# Mutating a minibinder against a DinB superfamily protein

An arginine projects from a helix of the target, a DinB superfamily protein from Acidobacteriota, within reach of a cluster of acidic side chains on the starting minibinder. All structures and binding effects described here were computed, and none is an experimental finding.

Target sequence: MAIRELVLDTHVHLAPMKMLEDLPGVDAVRPPTPLMHSVAGLVAHMDFWQHWFLQRCTGVAVPMATRAADGWPNVTAGGWPAVLARFERGLRQAADLGDDAMALDQPLHPAIQFPAMAAYTRRDALVHIAQHNSHHLGQVVSARQVLGLWPPRAGSWTW

Starting binder, 93 residues: MKKIDIEKILEKVEKELKKYEKAGSTNPDAVAVNAGLTMADALAEQGDEKSEKIAVEIVDEAFEVHEKGKNIKSFEEVFEYLKELLEKLDEKN

A model of the two together, with the target as the first chain:
Amino acid sequence: MAIRELVLDTHVHLAPMKMLEDLPGVDAVRPPTPLMHSVAGLVAHMDFWQHWFLQRCTGVAVPMATRAADGWPNVTAGGWPAVLARFERGLRQAADLGDDAMALDQPLHPAIQFPAMAAYTRRDALVHIAQHNSHHLGQVVSARQVLGLWPPRAGSWTW
Amino acid sequence: MKKIDIEKILEKVEKELKKYEKAGSTNPDAVAVNAGLTMADALAEQGDEKSEKIAVEIVDEAFEVHEKGKNIKSFEEVFEYLKELLEKLDEKN
């Protein structure tokens, strides 16, 4: 399976952007009690780490986050369209970077300063993005179901 | 109607660009994406409808720089590009 498919259009679940259809900002920020994270919170979290890895794939040096809260930016109802836009553009950037076969197995520069990821190549970073996004997209489905906002226009996928 | 605080936003962008420079970033086109996202975040934080709309447009334009390879060769050029973009979008909206 190509990296493009893993990040944009996997065969495992509904495509990320289709999961996020039909969701205005007022609903995106609603707390899905008893679940901990709003859809907007989950998307901002995925975008934070997605973008962090993309920066390292493109020669932008970034430090590790110093606080767990840094990976969970606050999102307002009015800020939701920009968060959604940057998440989508990041997915497309990840897909485009994954299409470059010559670069995929090259080490990241600078190397990630966390031992488990210190040997990451571009491929490893892009697969990490895809897997981390799929984990949190499962939470997005649950949050939308609790709120009565599932499925989107594209349907619930195979089921 | 609340005006966009362009000076404050540009100060945040400039601070972020200096951070990337000190950290040894090697690709100004990719840094332009990051600096543009900093600008979009600062706009969304203002909380007014005009700023929120411009924030979405900045996100799209920042990624266009990288995708199209506009040959931005320095952090100073990144700053000037984003400054001109913000001023144009502020005037347009």

That arginine, R89, formed salt bridges with D60, E64 and E67 on binder helix 3. Binder helix 2 met target H51, Q55 and R86, while helix 1 and the following loop lay against target T58 to A61.

## 1. T26E and E52A

Per the model, binding after T26E and E52A moved neither up nor down appreciably, and the starting design was retained. Binder loop position 26 had no stable target contact with either side chain. In helix 3, E52 had rested against target G78, which alanine only grazed, suggesting that the glutamate was dispensable.

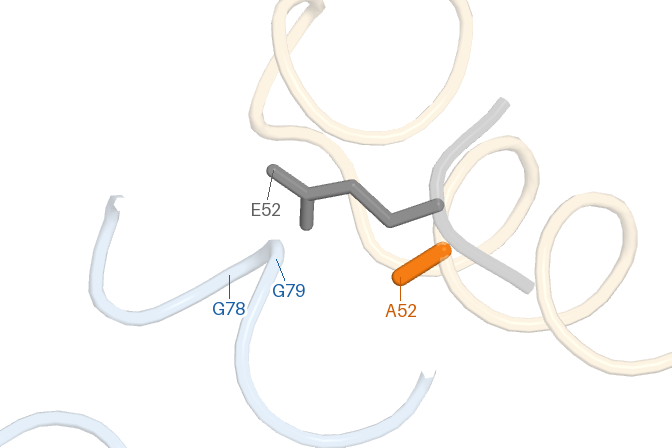
E52A beside target G78 and G79, with the old side chain gray, the new one orange and target residues blue. Dashes in these pictures mark polar contacts in a single prediction; the discussion ignores those that don't recur across predictions.

## 2. S25G and N27D

Predicted binding after S25G and N27D was far worse than that of the starting design. Binder S25 and N27 had hydrogen-bonded to the backbone of target A61 and T58, respectively; the candidate could not be placed reliably. Glycine lacks a hydroxyl and aspartate lacks an amide donor, so either mutation may have loosened this loop.

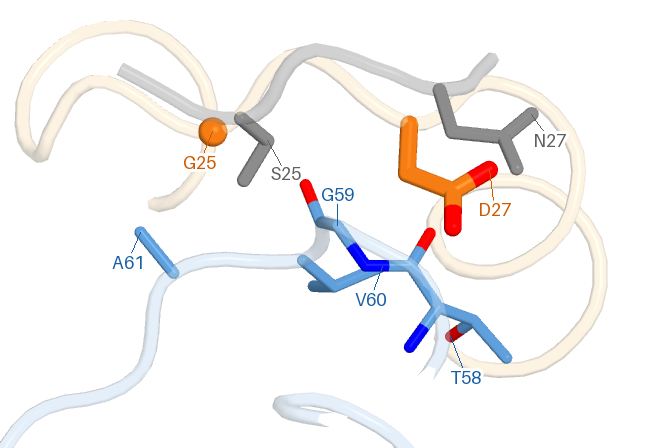
N27D and S25G, overlaid on the earlier pose, near target T58, G59, V60 and A61.

## 3. A23E and E67Q

The A23E and E67Q candidate showed much poorer predicted binding, with no dependable pose. Binder A23 had brushed target A61, while E67 paired with target R89 near the like-charged D96. Glutamine would relieve that repulsion but sacrifice the salt bridge, a trade that could not be separated from the new charge at 23.

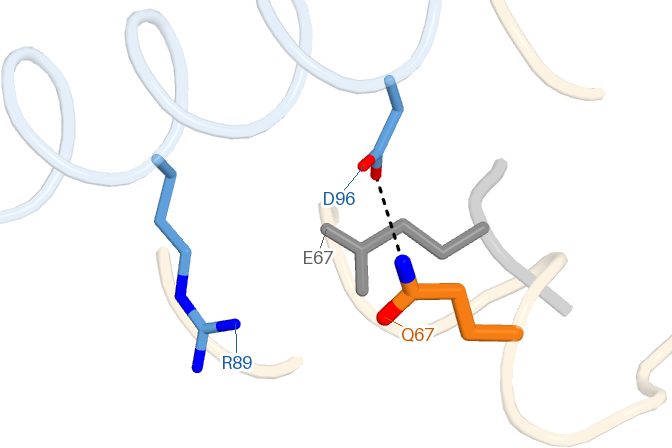
E67Q with target R89 and D96.

## 4. A30I and D60Q

With A30I and D60Q on the binder, computed affinity decreased sharply relative to the start, and the placement became uncertain. Binder A30 had lightly touched target T58 and V60, where a branched isoleucine may not fit. Glutamine at 60 also removed a charge that had paired with target R89.

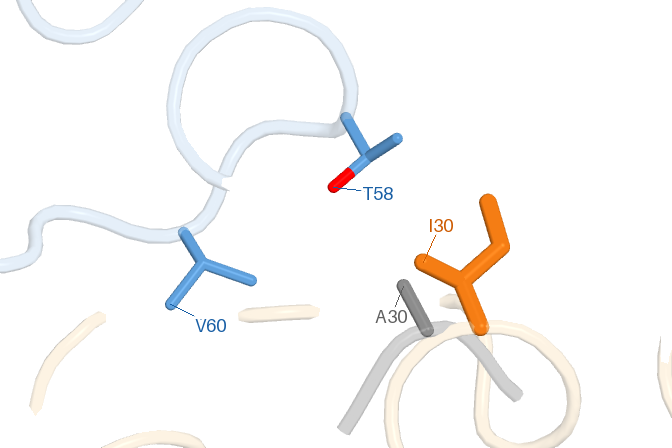
A30I beside target T58 and V60.

## 5. D41N and E52K

When D41N and E52K were assessed, the candidate was predicted to bind far less strongly than the start. No reliable complex emerged. Asparagine could not preserve the salt bridge from binder D41 to target R86, and lysine, replacing the glutamate beside target G78, added positive charge that may suit this arginine-rich site poorly.

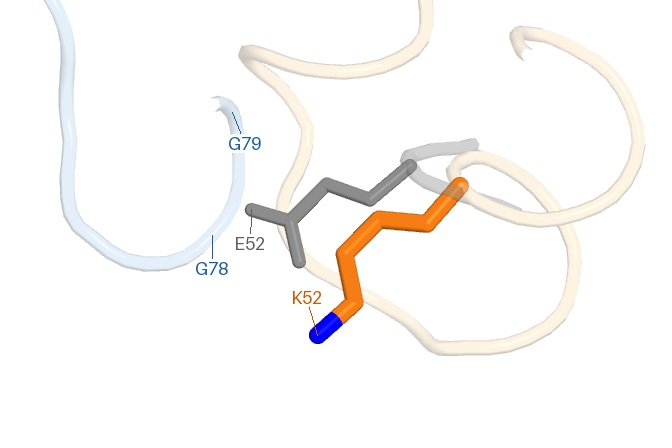
E52K near target G78 and G79.

## 6. A44R and V56M

Per the model, A44R and V56M moved binding steeply downward from the start, leaving the pose unresolved. Binder A44 had skimmed target G79, and V56 had nestled against target P81 and A82. Both replacements were longer and may have held the helices apart.

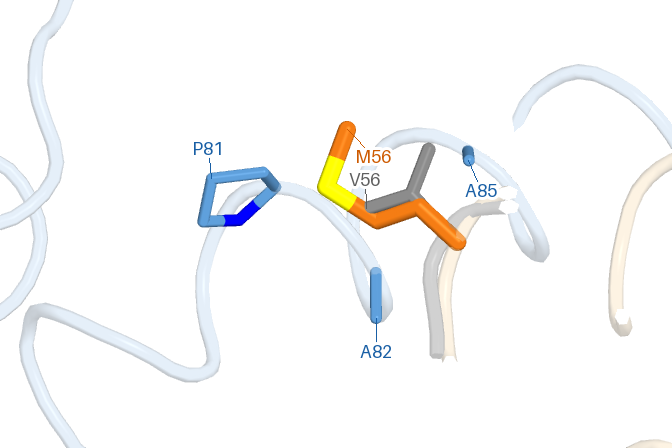
V56M, overlaid on the earlier pose, with target P81, A82 and A85.

## 7. L37F and E64D

Modelled binding after L37F and E64D was much worse than that of the start, without a trustworthy placement. Binder L37 had lain against target H51 and R86, where a rigid ring might crowd its neighbours. Aspartate at 64 kept the charge but shortened its reach toward target R89.

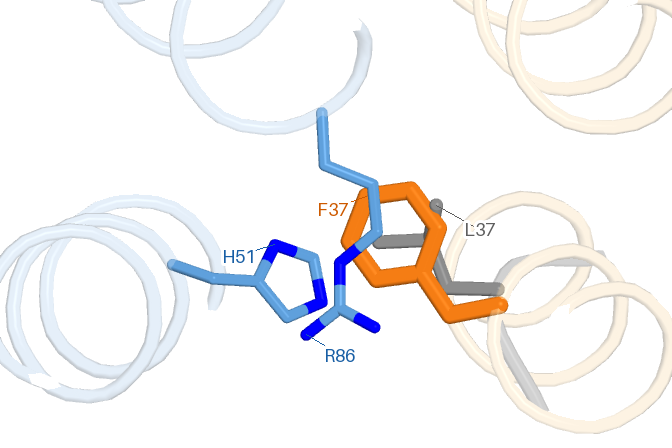
L37F beside target H51 and R86.

## 8. E52V and V59I

The E52V and V59I candidate showed better predicted binding and became the best design so far. Binder position 52 exchanged its contact with target G78 for one with P81, and I59 reached target A82 as well as A85 and R86. Elsewhere, binder V56 gained contact with target A85, and binder H66 hydrogen-bonded to target Q93. Together, the mutations probably improved the nonpolar fit along helix 3.

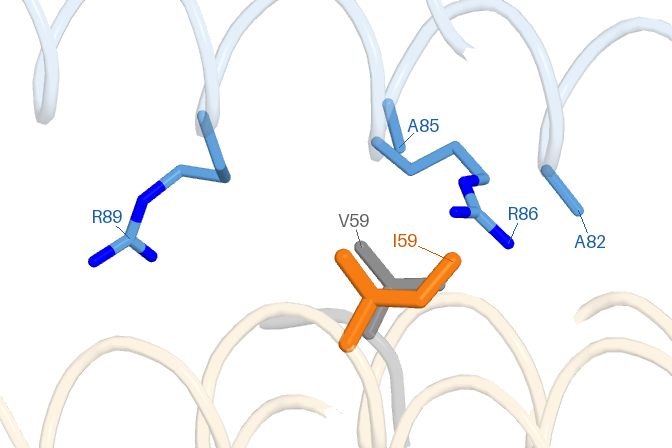
V59I among target A82, A85, R86 and R89.

## 9. N34D and F63Y

With N34D and F63Y added, predicted affinity decreased relative to candidate 8. Binder D34 kept the hydrogen bond to target H51 but lost that to Q55, although it still touched Q55. Binder Y63 met target R89, G90 and Q93, as phenylalanine had. The lost bond offered a plausible explanation, though the added hydroxyl may also have mattered.

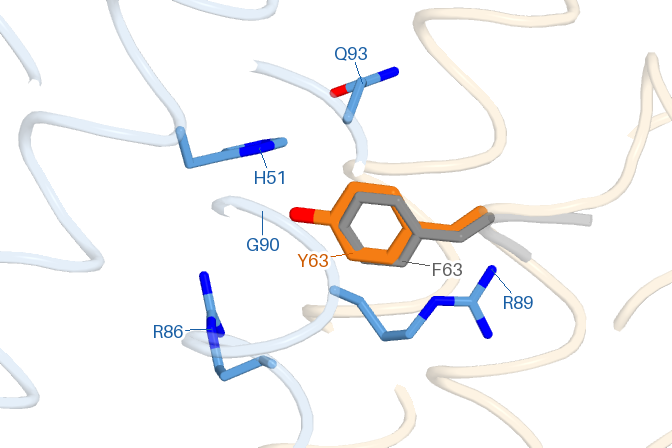
F63Y with target H51, R86, R89, G90 and Q93.

## 10. A23R and A30S

Assessed against the target, the A23R and A30S candidate was expected to bind far less strongly than candidate 8. Its pose was uncertain. Binder A30 had sat against target T58, a contact that polar serine may suit less well, while arginine brought bulk where A23 had only grazed target A61.

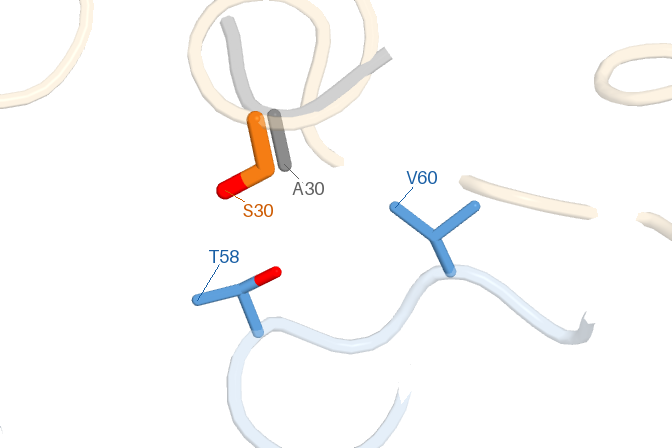
A30S beside target T58 and V60.

## 11. I59V and E67L

Per the model, binding after I59V and E67L fell far below that of candidate 8, with no convincing arrangement of the complex. Valine trimmed the side chain touching target A82, A85 and R86, and leucine abolished a salt bridge to target R89. Because the starting binder tolerated V59, E67L seemed the likelier cause, although it was not tested alone.

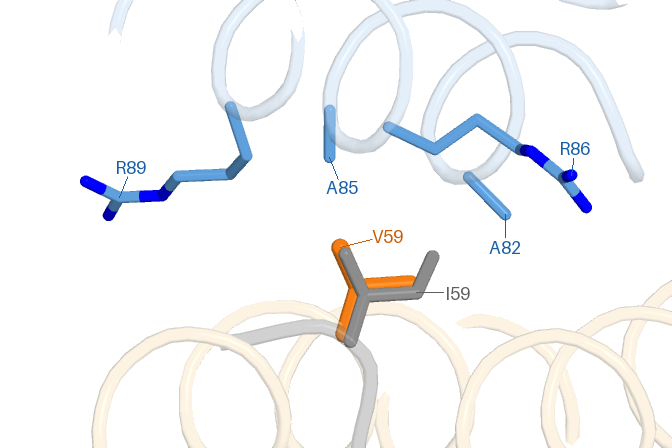
I59V among target A82, A85, R86 and R89.

## 12. A55E and E64S

Computed binding after A55E and E64S was far worse than that of the best design so far, and the pose was doubtful. Binder A55 had scarcely reached target A82, a nonpolar neighbour that may accommodate glutamate poorly. Serine at 64 meanwhile gave up a salt bridge to target R89.

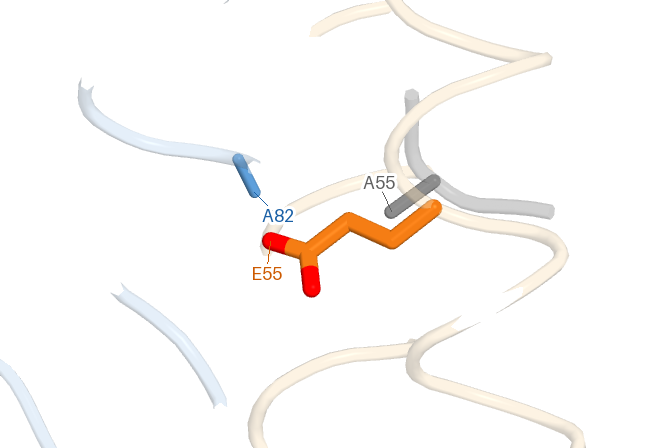
A55E next to target A82.

## 13. Y20R and A30Q

The Y20R and A30Q candidate showed much poorer predicted binding than candidate 8 and could not be positioned with confidence. Binder Y20 had leaned on target V60, and A30 on target T58. Every replacement of A30 had accompanied a large loss, suggesting a preference for alanine, though each came with another mutation.

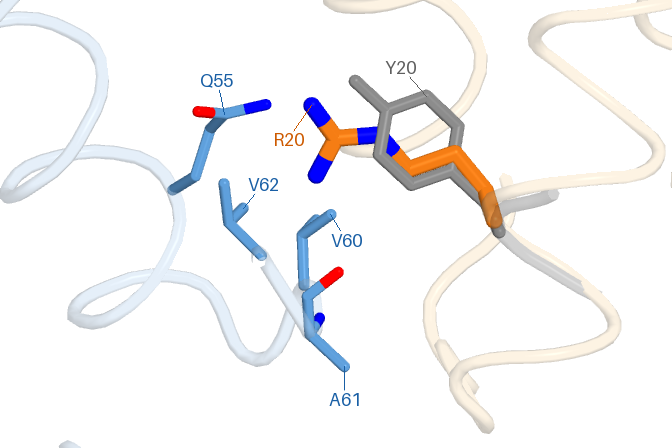
Y20R, overlaid on the earlier pose, near target Q55, V60, A61 and V62.

## 14. Y20K and I59L

With Y20K and I59L on the binder, modelled affinity decreased greatly relative to candidate 8. Lysine replaced the ring resting on target V60, while leucine shifted the branch point facing target A82, A85 and R86. Without a reliable pose, the contacts could not show which mattered.

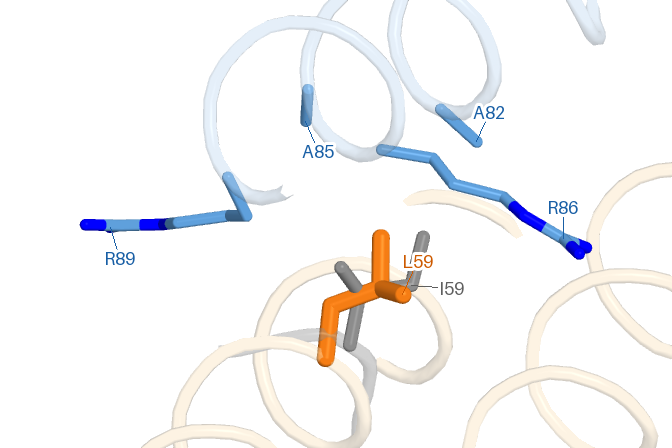
I59L among target A82, A85, R86 and R89.

## 15. Y20K and V33Y

When Y20K and V33Y were assessed, the candidate was predicted to bind more strongly than candidate 8, and both mutations were kept. Binder K20 maintained contact with target V60 and added a hydrogen bond to Q55. Binder V33 had only brushed target H51, whereas Y33 lay against Q93.

Elsewhere, binder T26 gained a backbone-to-backbone hydrogen bond with target G59, and binder F63 and H66 gained packing against target R92 and Q93, respectively. Binder N34 lost its hydrogen bond to target Q55, D60 its backbone hydrogen bond to R89, and F63 its contact with G90. The tolerance of K20 here pointed toward I59L as the liability in candidate 14, unless Y33 compensated for the lysine.

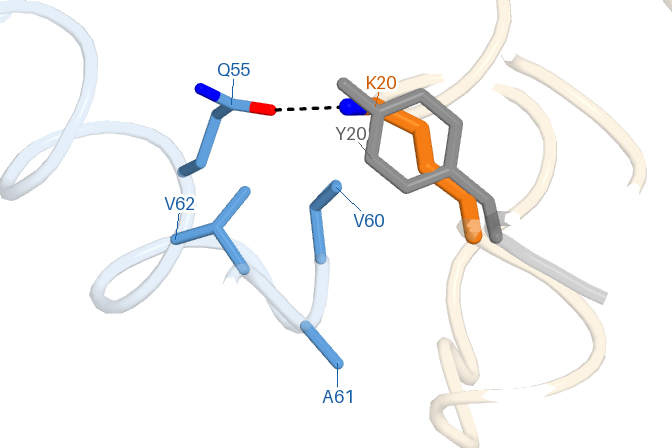
Y20K near target Q55, V60, A61 and V62.

## The final design and what the predictions favored

Candidate 15 was the best overall, carrying Y20K, V33Y, E52V and V59I. Its interface was modelled confidently, and its predicted binding was far better than that of the start.

Final sequence: MKKIDIEKILEKVEKELKKKEKAGSTNPDAVAYNAGLTMADALAEQGDEKSVKIAVEIIDEAFEVHEKGKNIKSFEEVFEYLKELLEKLDEKN

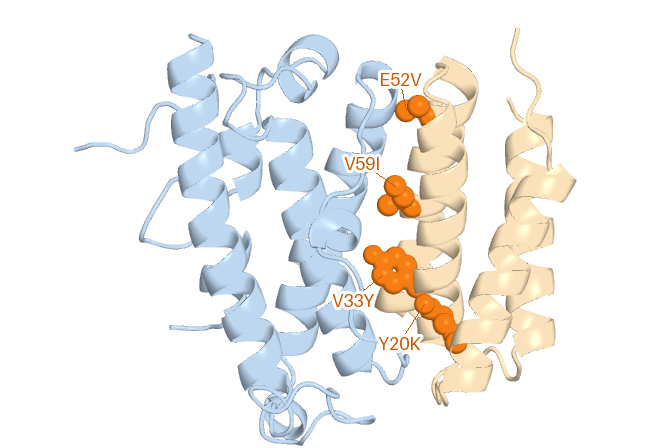
The final complex, with the target pale blue, the binder pale orange and side chains that differ from the start as orange spheres.

The predictions favored acidic binder residues opposite the target's arginines: in the final complex, D41 paired with R86, D60 with R89, and E67 now with R92. Beside these, they favored compact nonpolar side chains, with binder L37 against target H51 and R86, and V52, V56 and I59 over target P81, A82 and A85. Binder rings Y33, F63 and H66 gathered around target Q93. Along target Q55 to A61, the preferred binder had a long, polar-tipped K20, small A23 and A30, an amide at 34, and S25 and N27 bonding to the backbone.

The changes to avoid, all inferred from paired mutations, were neutralizing the acids facing the arginines, shortening E64, removing the loop's hydrogen-bond donors, replacing the interface alanines, and placing bulkier residues at binder positions 37 and 56 or leucine at 59.